# Editing an antibody Fv against a DUF3870 protein

The target is a DUF3870 domain-containing protein from Clostridiaceae.

Target sequence: MKRNKIFVSGYAKLPGGITATEVYTEIAMTAVLDRVTGKIYEIECTLVTNTAREYIKKLLAGRNIKDIDDMVKDIADNYFGIAKKAIIASLTNCYERYILITKSGNEDK

Starting Fv, numbered sequentially along each chain: VH: EVQLVQSGAEVKKPGSSVKVSCKASGYFFFTYALSWVRQAPGQGLEWMGVIDLLLDTTNYAQKFQGRVTITADESTSTAYMELSSLRSEDTAVYYCARRFTVRSYVFAYWGQGTLVTVSS VL: NFMLTQPHSVSESPGKTVTISCTRSSGDIGSNGVQWYQQRPGSAPTTVIYEGTQRPSGVPDRFSGSIDSSSNSASLTISGLKTEDEADYYCQSYDDSLKESVFGGGTKLTVL

Predicted structure:
Amino acid sequence: MKRNKIFVSGYAKLPGGITATEVYTEIAMTAVLDRVTGKIYEIECTLVTNTAREYIKKLLAGRNIKDIDDMVKDIADNYFGIAKKAIIASLTNCYERYILITKSGNEDK
Amino acid sequence: EVQLVQSGAEVKKPGSSVKVSCKASGYFFFTYALSWVRQAPGQGLEWMGVIDLLLDTTNYAQKFQGRVTITADESTSTAYMELSSLRSEDTAVYYCARRFTVRSYVFAYWGQGTLVTVSS
Amino acid sequence: NFMLTQPHSVSESPGKTVTISCTRSSGDIGSNGVQWYQQRPGSAPTTVIYEGTQRPSGVPDRFSGSIDSSSNSASLTISGLKTEDEADYYCQSYDDSLKESVFGGGTKLTVL
């Protein structure tokens, strides 16, 4: 049975590191979405501090994944931490997953 | 407002390379993919390739694979297209173009174009 | 991969209606949408239709787009033709398998 609420995730690497000592840290954006409408019921990001996690959650929860451009603009305008690009990339990857899932479901296979 | 401003016209000899710049303003440069499209005199539009800084990808049209390199400098909000081993048929106006939205296939914003003339 | 085929030229009198076709050689014309661009001499292209039927803000409503699955084609229709509509028109779509944007060959519209 297909549930109305679906889970999607998107990962992104944090920028940079020295090659000899390079350590890549990935962040994950995870969301519970409405399969049909794209409404964001829950969304979280694996940022290190609770303040950063709650800021992103508050900024995005209750919005619609289909409004990706507006959400990207809000993060770009208002989040001034080193993870800005990674947060945006991980959110965009959640969007891509949603489009793939709903596009595949829209085609009669 | 979104603006794409390209470098000036160039005259090149066959066998050389050209590097055209496209300076973006009015948006966060890394958030939207940027494509290059060319148009030979009296001919149609021809897509060359794309750079996506958000997803860290580049893709080139098969016709230009091996001759074209698309790069970007985030600190100056400038994209570059380099075409090597130039021939007379590479004489064209080269445009940079940005997507309408993050995932759209619509080219909503275009640079003014850069004429590259390849002659001996 | 696929090609988009347009007539080389079309002409019609001011005040009349013209339709420019864009036929996709393989795969579904409805995949990934179809864009239409207007290009006047010496200028960069501008979008007049996107996603098959949508009109950007500022484009007159006499411009319209349609998709015909049976002929695997898209059409740009310009009603109430004006002399300023004389331009080259390009259709464009996206090839998922090659990850390339594809342009039609272009159509020169002459307003007599």

Every structure and outcome here comes from computation rather than from measurement.

## Heavy L53F

Heavy Leu53, in CDR-H2, only grazes target Lys85. What L53F is predicted to do to binding is weaken it. The variant cannot be placed reliably on the target, so contacts offer no explanation. The starting design remains the reference, the best design so far.

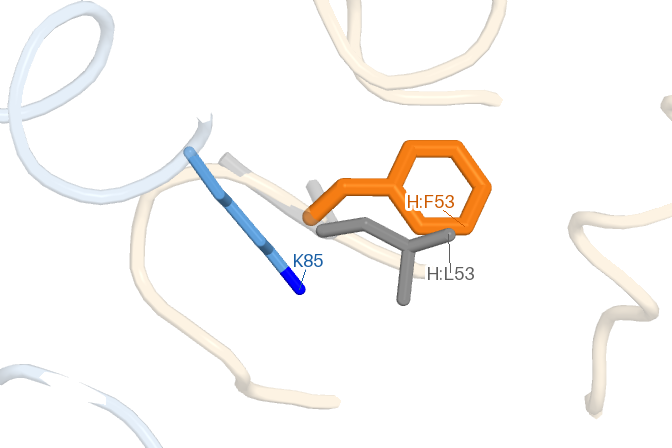
Heavy L53F beside target Lys85, with the old side chain gray, the new one orange and target residues blue. The close-ups each come from a single predicted structure, whose polar contacts are dashed; the description keeps to bonds found in a majority of the models.

## Heavy V102H and R103W

In CDR-H3, heavy Val102 rests against target Val72 and Thr92 and makes a backbone hydrogen bond to Asp69. Heavy Arg103 lies against target Tyr95 and forms a salt bridge with Glu96. Scored against the reference, the V102H and R103W variant is predicted to bind worse. Its position is uncertain. Added bulk or the lost charge could be responsible, but the edits cannot be separated.

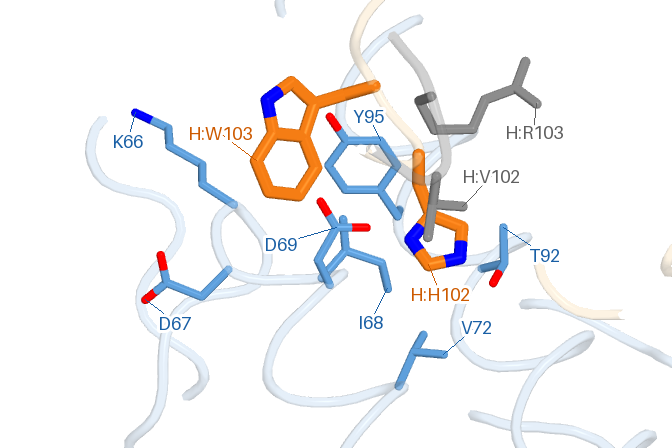
Heavy V102H and R103W laid onto the reference pose, near target Asp69, Val72, Thr92 and Tyr95.

## Heavy F30H and L53E

Heavy Phe30, in CDR-H1, leans on target Lys85 and Ile88, while heavy Leu53 skims the same lysine. F30H and L53E together bring a predicted loss in complex formation. No dependable structure emerges. Both edits make hydrophobic side chains polar, and any attraction between the glutamate and target Lys85 seems insufficient to compensate.

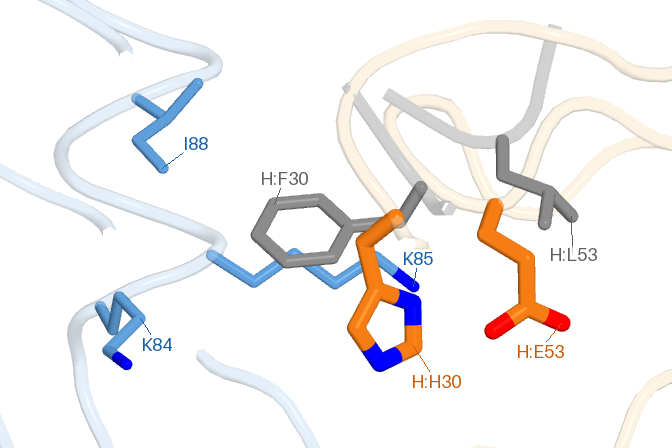
Heavy F30H and L53E with target Lys84, Lys85 and Ile88.

## Heavy V102A

V102A shortens the heavy-chain side chain that meets target Val72 and Thr92. Its computed effect is to weaken binding, and the modelled complex is unreliable. Alanine can still offer a backbone hydrogen bond, so reduced side-chain packing is the likelier cause.

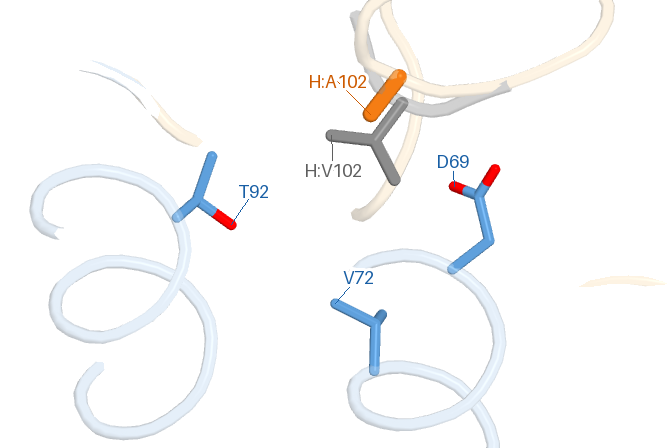
Heavy V102A laid onto the reference pose, with target Asp69, Val72 and Thr92.

## Heavy F30L

F30L replaces the heavy-chain ring that touches target Lys85 and Ile88 with a branched side chain. Compared with the reference, predicted binding is judged worse. There is no trustworthy structure to inspect, but hydrophobic character alone appears insufficient here.

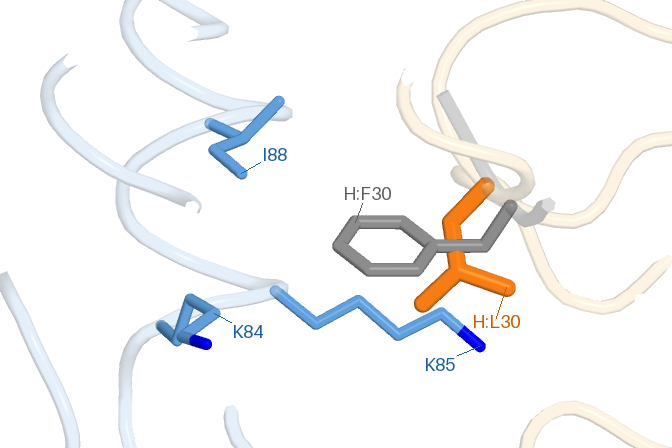
Heavy F30L near target Lys84, Lys85 and Ile88.

## Heavy F30E and Y32H

F30E puts an acid in place of that same ring, and Y32H alters heavy Tyr32, a CDR-H1 residue that brushes target Asp69. The predicted consequence for complex formation is little difference, so the reference stays.

Heavy Glu30 hardly reaches target Lys85, but heavy His32 hydrogen-bonds to target Asp69, and heavy Asp56 gains a salt bridge with target Lys85. These polar contacts may offset the lost packing.

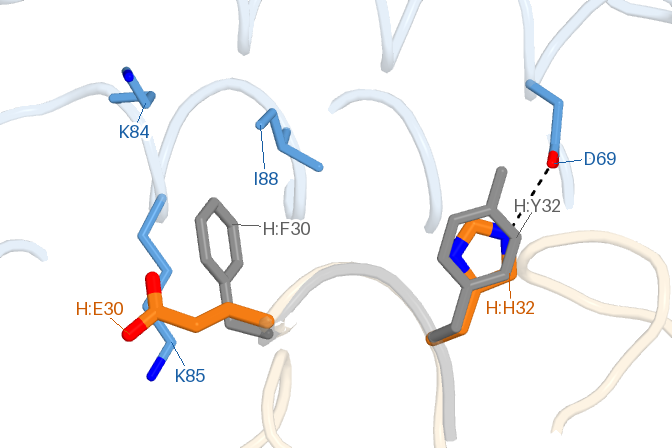
Heavy F30E and Y32H with target Asp69, Lys84, Lys85 and Ile88.

## Heavy L55K

Heavy Leu55, in CDR-H2, makes only glancing contact with target Asn93. L55K is expected to leave binding about as it is, and is not kept. The lysine does form a salt bridge with target Glu96. At an interface edge, such a pair may only repay the cost of displacing water and ordering a flexible side chain.

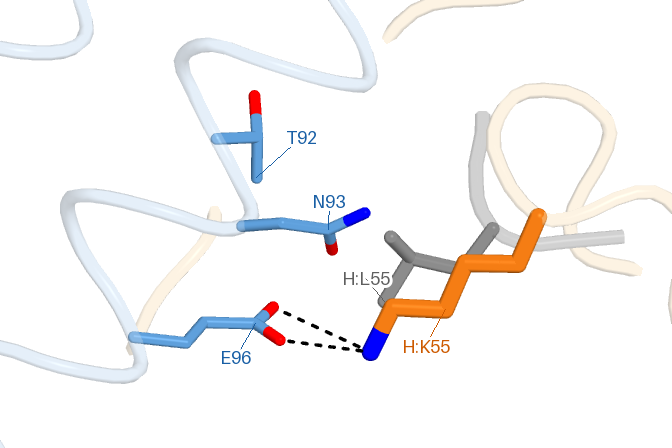
Heavy L55K beside target Thr92, Asn93 and Glu96.

## Heavy F28V

Heavy Phe28, in CDR-H1, lies across target Ala76 and Asp77, both helical residues. Scored against the reference, the F28V variant has far better predicted binding and becomes the new reference.

The valine keeps only the contact with target Ala76, so the contacts do not explain so large a gain. Perhaps the phenyl ring sits awkwardly beside the aspartate, to which it cannot donate a conventional hydrogen bond.

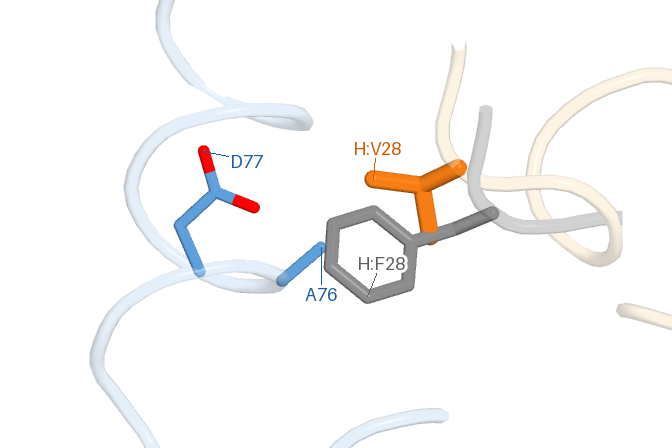
Heavy F28V with target Ala76 and Asp77.

## Heavy V28W

V28W puts a large indole in place of heavy Val28, which touches target Ala76. What it does to modelled binding is strengthen it, and the tryptophan is carried forward.

Heavy Trp28 covers target Ala76 and Asp77 and hydrogen-bonds to the latter, while heavy Leu54 trades contact with target Lys85 for Thr92. Unlike phenylalanine, tryptophan has a ring NH to offer the carboxylate, which may explain why the two aromatics fall on opposite sides of valine.

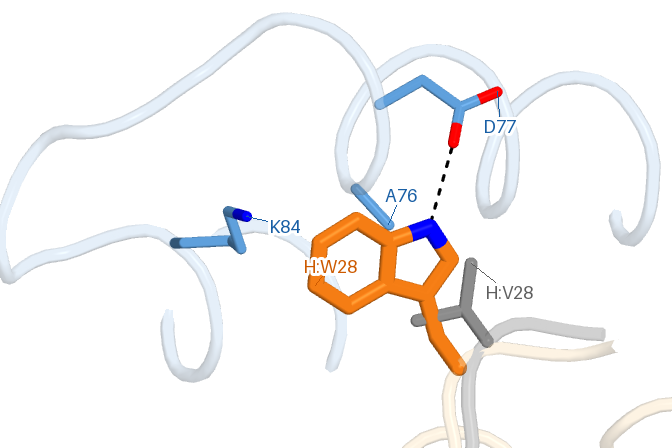
Heavy V28W near target Ala76, Asp77 and Lys84.

## Heavy T31S

Heavy Thr31, in CDR-H1, sits against target Val72, and T31S removes its methyl group. The computed consequence for complex formation is a large loss, so threonine stays.

The serine scarcely reaches target Val72. Heavy Trp28 leaves target Asp77, losing its hydrogen bond, and settles against Lys84, Lys85 and Ile88 of the target. Heavy Phe30 loses touch with that isoleucine. The methyl probably helps seat the whole loop.

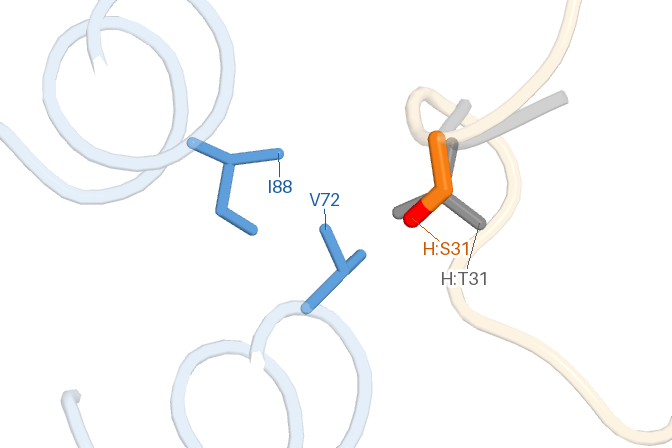
Heavy T31S with target Val72 and Ile88.

## Heavy Y32Q and L55I

In the current reference, heavy Tyr32 both touches and hydrogen-bonds to target Asp69, and heavy Leu55 grazes target Asn93. The Y32Q and L55I variant is judged roughly equivalent in predicted binding, and neither edit is kept.

Heavy Gln32 retains the hydrogen bond, while heavy Ile55 finds no lasting partner. Target Asp69 gains a hydrogen bond from heavy Thr101 and loses the one from the backbone of heavy Val102. Such exchanges may cancel out.

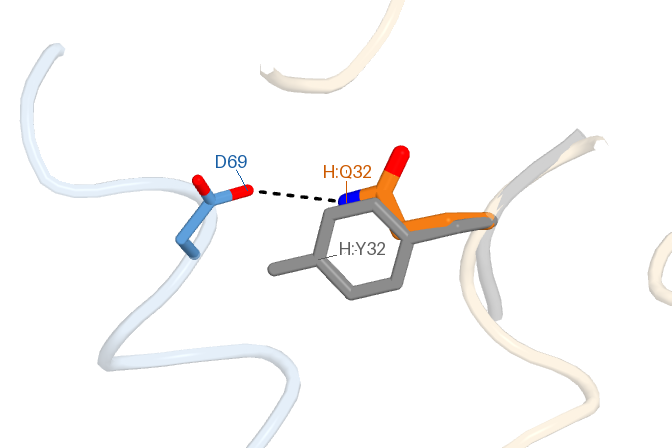
Heavy Y32Q beside target Asp69.

## Heavy T31V and V102F

Heavy Thr31 and Val102 both touch target Val72, and the latter also meets target Ile68 and bonds to Asp69 through its backbone. T31V and V102F together are predicted to strengthen binding, and both enter the reference.

Heavy Val31 stays on target Val72. Heavy Phe102 spreads over target Ile68, Asp69, Val72 and Thr92, keeping the backbone bond. Heavy Arg103 gives up its salt bridge with target Glu96 and hydrogen-bonds to the backbone of target Lys66, in a loop. Fuller packing against the helices is a plausible reason for the gain, though neither edit is tested alone.

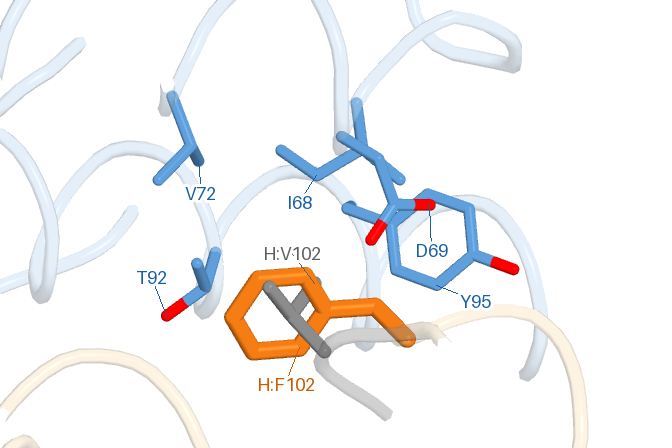
Heavy V102F among target Ile68, Asp69, Val72, Thr92 and Tyr95.

## Heavy T101D and F102V

Heavy Thr101, in CDR-H3, rests on target Asp69, next to the patch covered by heavy Phe102. T101D adds a negative charge, and F102V restores valine. The expected result for complex formation is a large loss, and the reference stands.

The Fv shifts on the target. Heavy Val102 now touches target Asn93 and makes a backbone hydrogen bond to Glu96, whose negative charge lies close to heavy Asp101. Heavy Val31, Tyr32 and Arg103 lose their links to target Val72, Asp69 and the Lys66 backbone, respectively. Repulsion from this acidic surface and removal of the ring may both contribute.

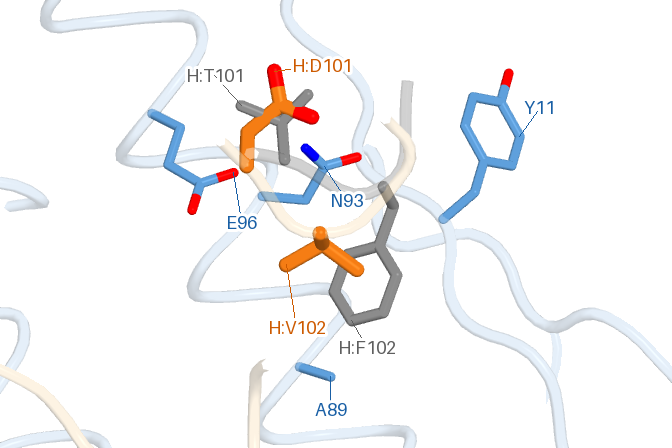
Heavy T101D and F102V, with the reference laid onto the new pose, near target Tyr11, Ala89, Asn93 and Glu96.

## Heavy W28I and L54V

Heavy Trp28 touches target Ala76 and hydrogen-bonds to Asp77, while heavy Leu54, in CDR-H2, nestles against target Ile88, Ala89 and Thr92. What W28I and L54V do to predicted binding is weaken it greatly, so both are dropped.

Heavy Ile28 still meets target Ala76 but lacks the hydrogen bond, and heavy Val54 falls short of target Thr92. Heavy Leu55 picks up that threonine, yet heavy Val31 leaves target Val72, and heavy Tyr32 and Phe102 lose their bonds to target Asp69. Shrinking both side chains may unsettle the neighboring loops, with each edit's share unknown.

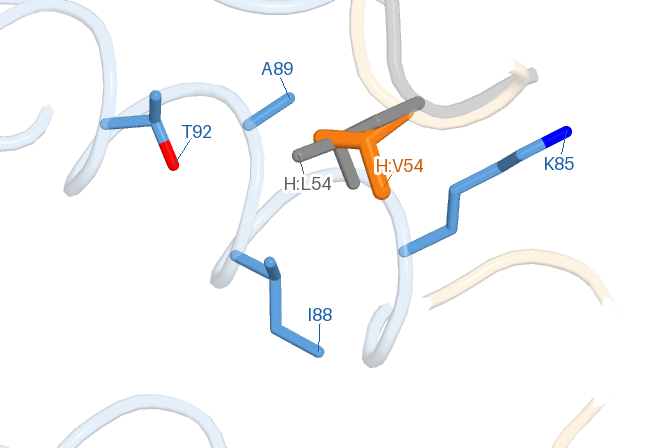
Heavy L54V with target Lys85, Ile88, Ala89 and Thr92.

## Heavy F28W, T31V and V102F together

The best design overall carries these three edits and is predicted to bind far better than the start, with a confidently modelled interface.

Final Fv: VH: EVQLVQSGAEVKKPGSSVKVSCKASGYWFFVYALSWVRQAPGQGLEWMGVIDLLLDTTNYAQKFQGRVTITADESTSTAYMELSSLRSEDTAVYYCARRFTFRSYVFAYWGQGTLVTVSS VL: NFMLTQPHSVSESPGKTVTISCTRSSGDIGSNGVQWYQQRPGSAPTTVIYEGTQRPSGVPDRFSGSIDSSSNSASLTISGLKTEDEADYYCQSYDDSLKESVFGGGTKLTVL

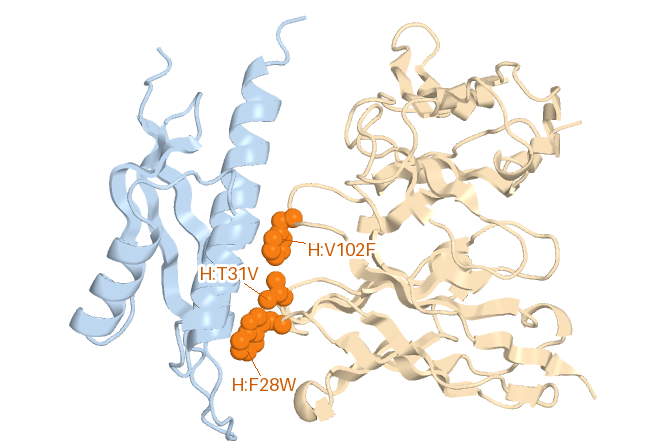
The whole final complex, with the target pale blue, the binder pale orange and side chains that differ from the start as orange spheres.

## What the predictions favor

The heavy chain carries nearly all of the modelled interface, with light Ser31 adding a backbone hydrogen bond to target Lys103. Around target Val72, the predictions favor hydrophobic packing from valine at heavy 31 paired with phenylalanine at heavy 102. At heavy 28 they favor tryptophan, which can both cover target Ala76 and donate a hydrogen bond to Asp77.

The favored design also keeps heavy Phe30 and Leu54 against target Ile88, and a hydrogen-bond donor at heavy 32 and neutral heavy Thr101 beside target Asp69. Heavy Arg103 reaches target Lys66 and Tyr95, and heavy Glu74, in the framework, pairs with target Lys85.

The predictions argue against serine at heavy 31, alanine at 102, leucine at 30 and phenylalanine at 28 or 53. Paired edits also cast doubt on an acid at heavy 101, a shorter side chain at 54, and histidine at 102 with tryptophan at 103. An extra salt bridge from heavy 55 brings no clear predicted benefit.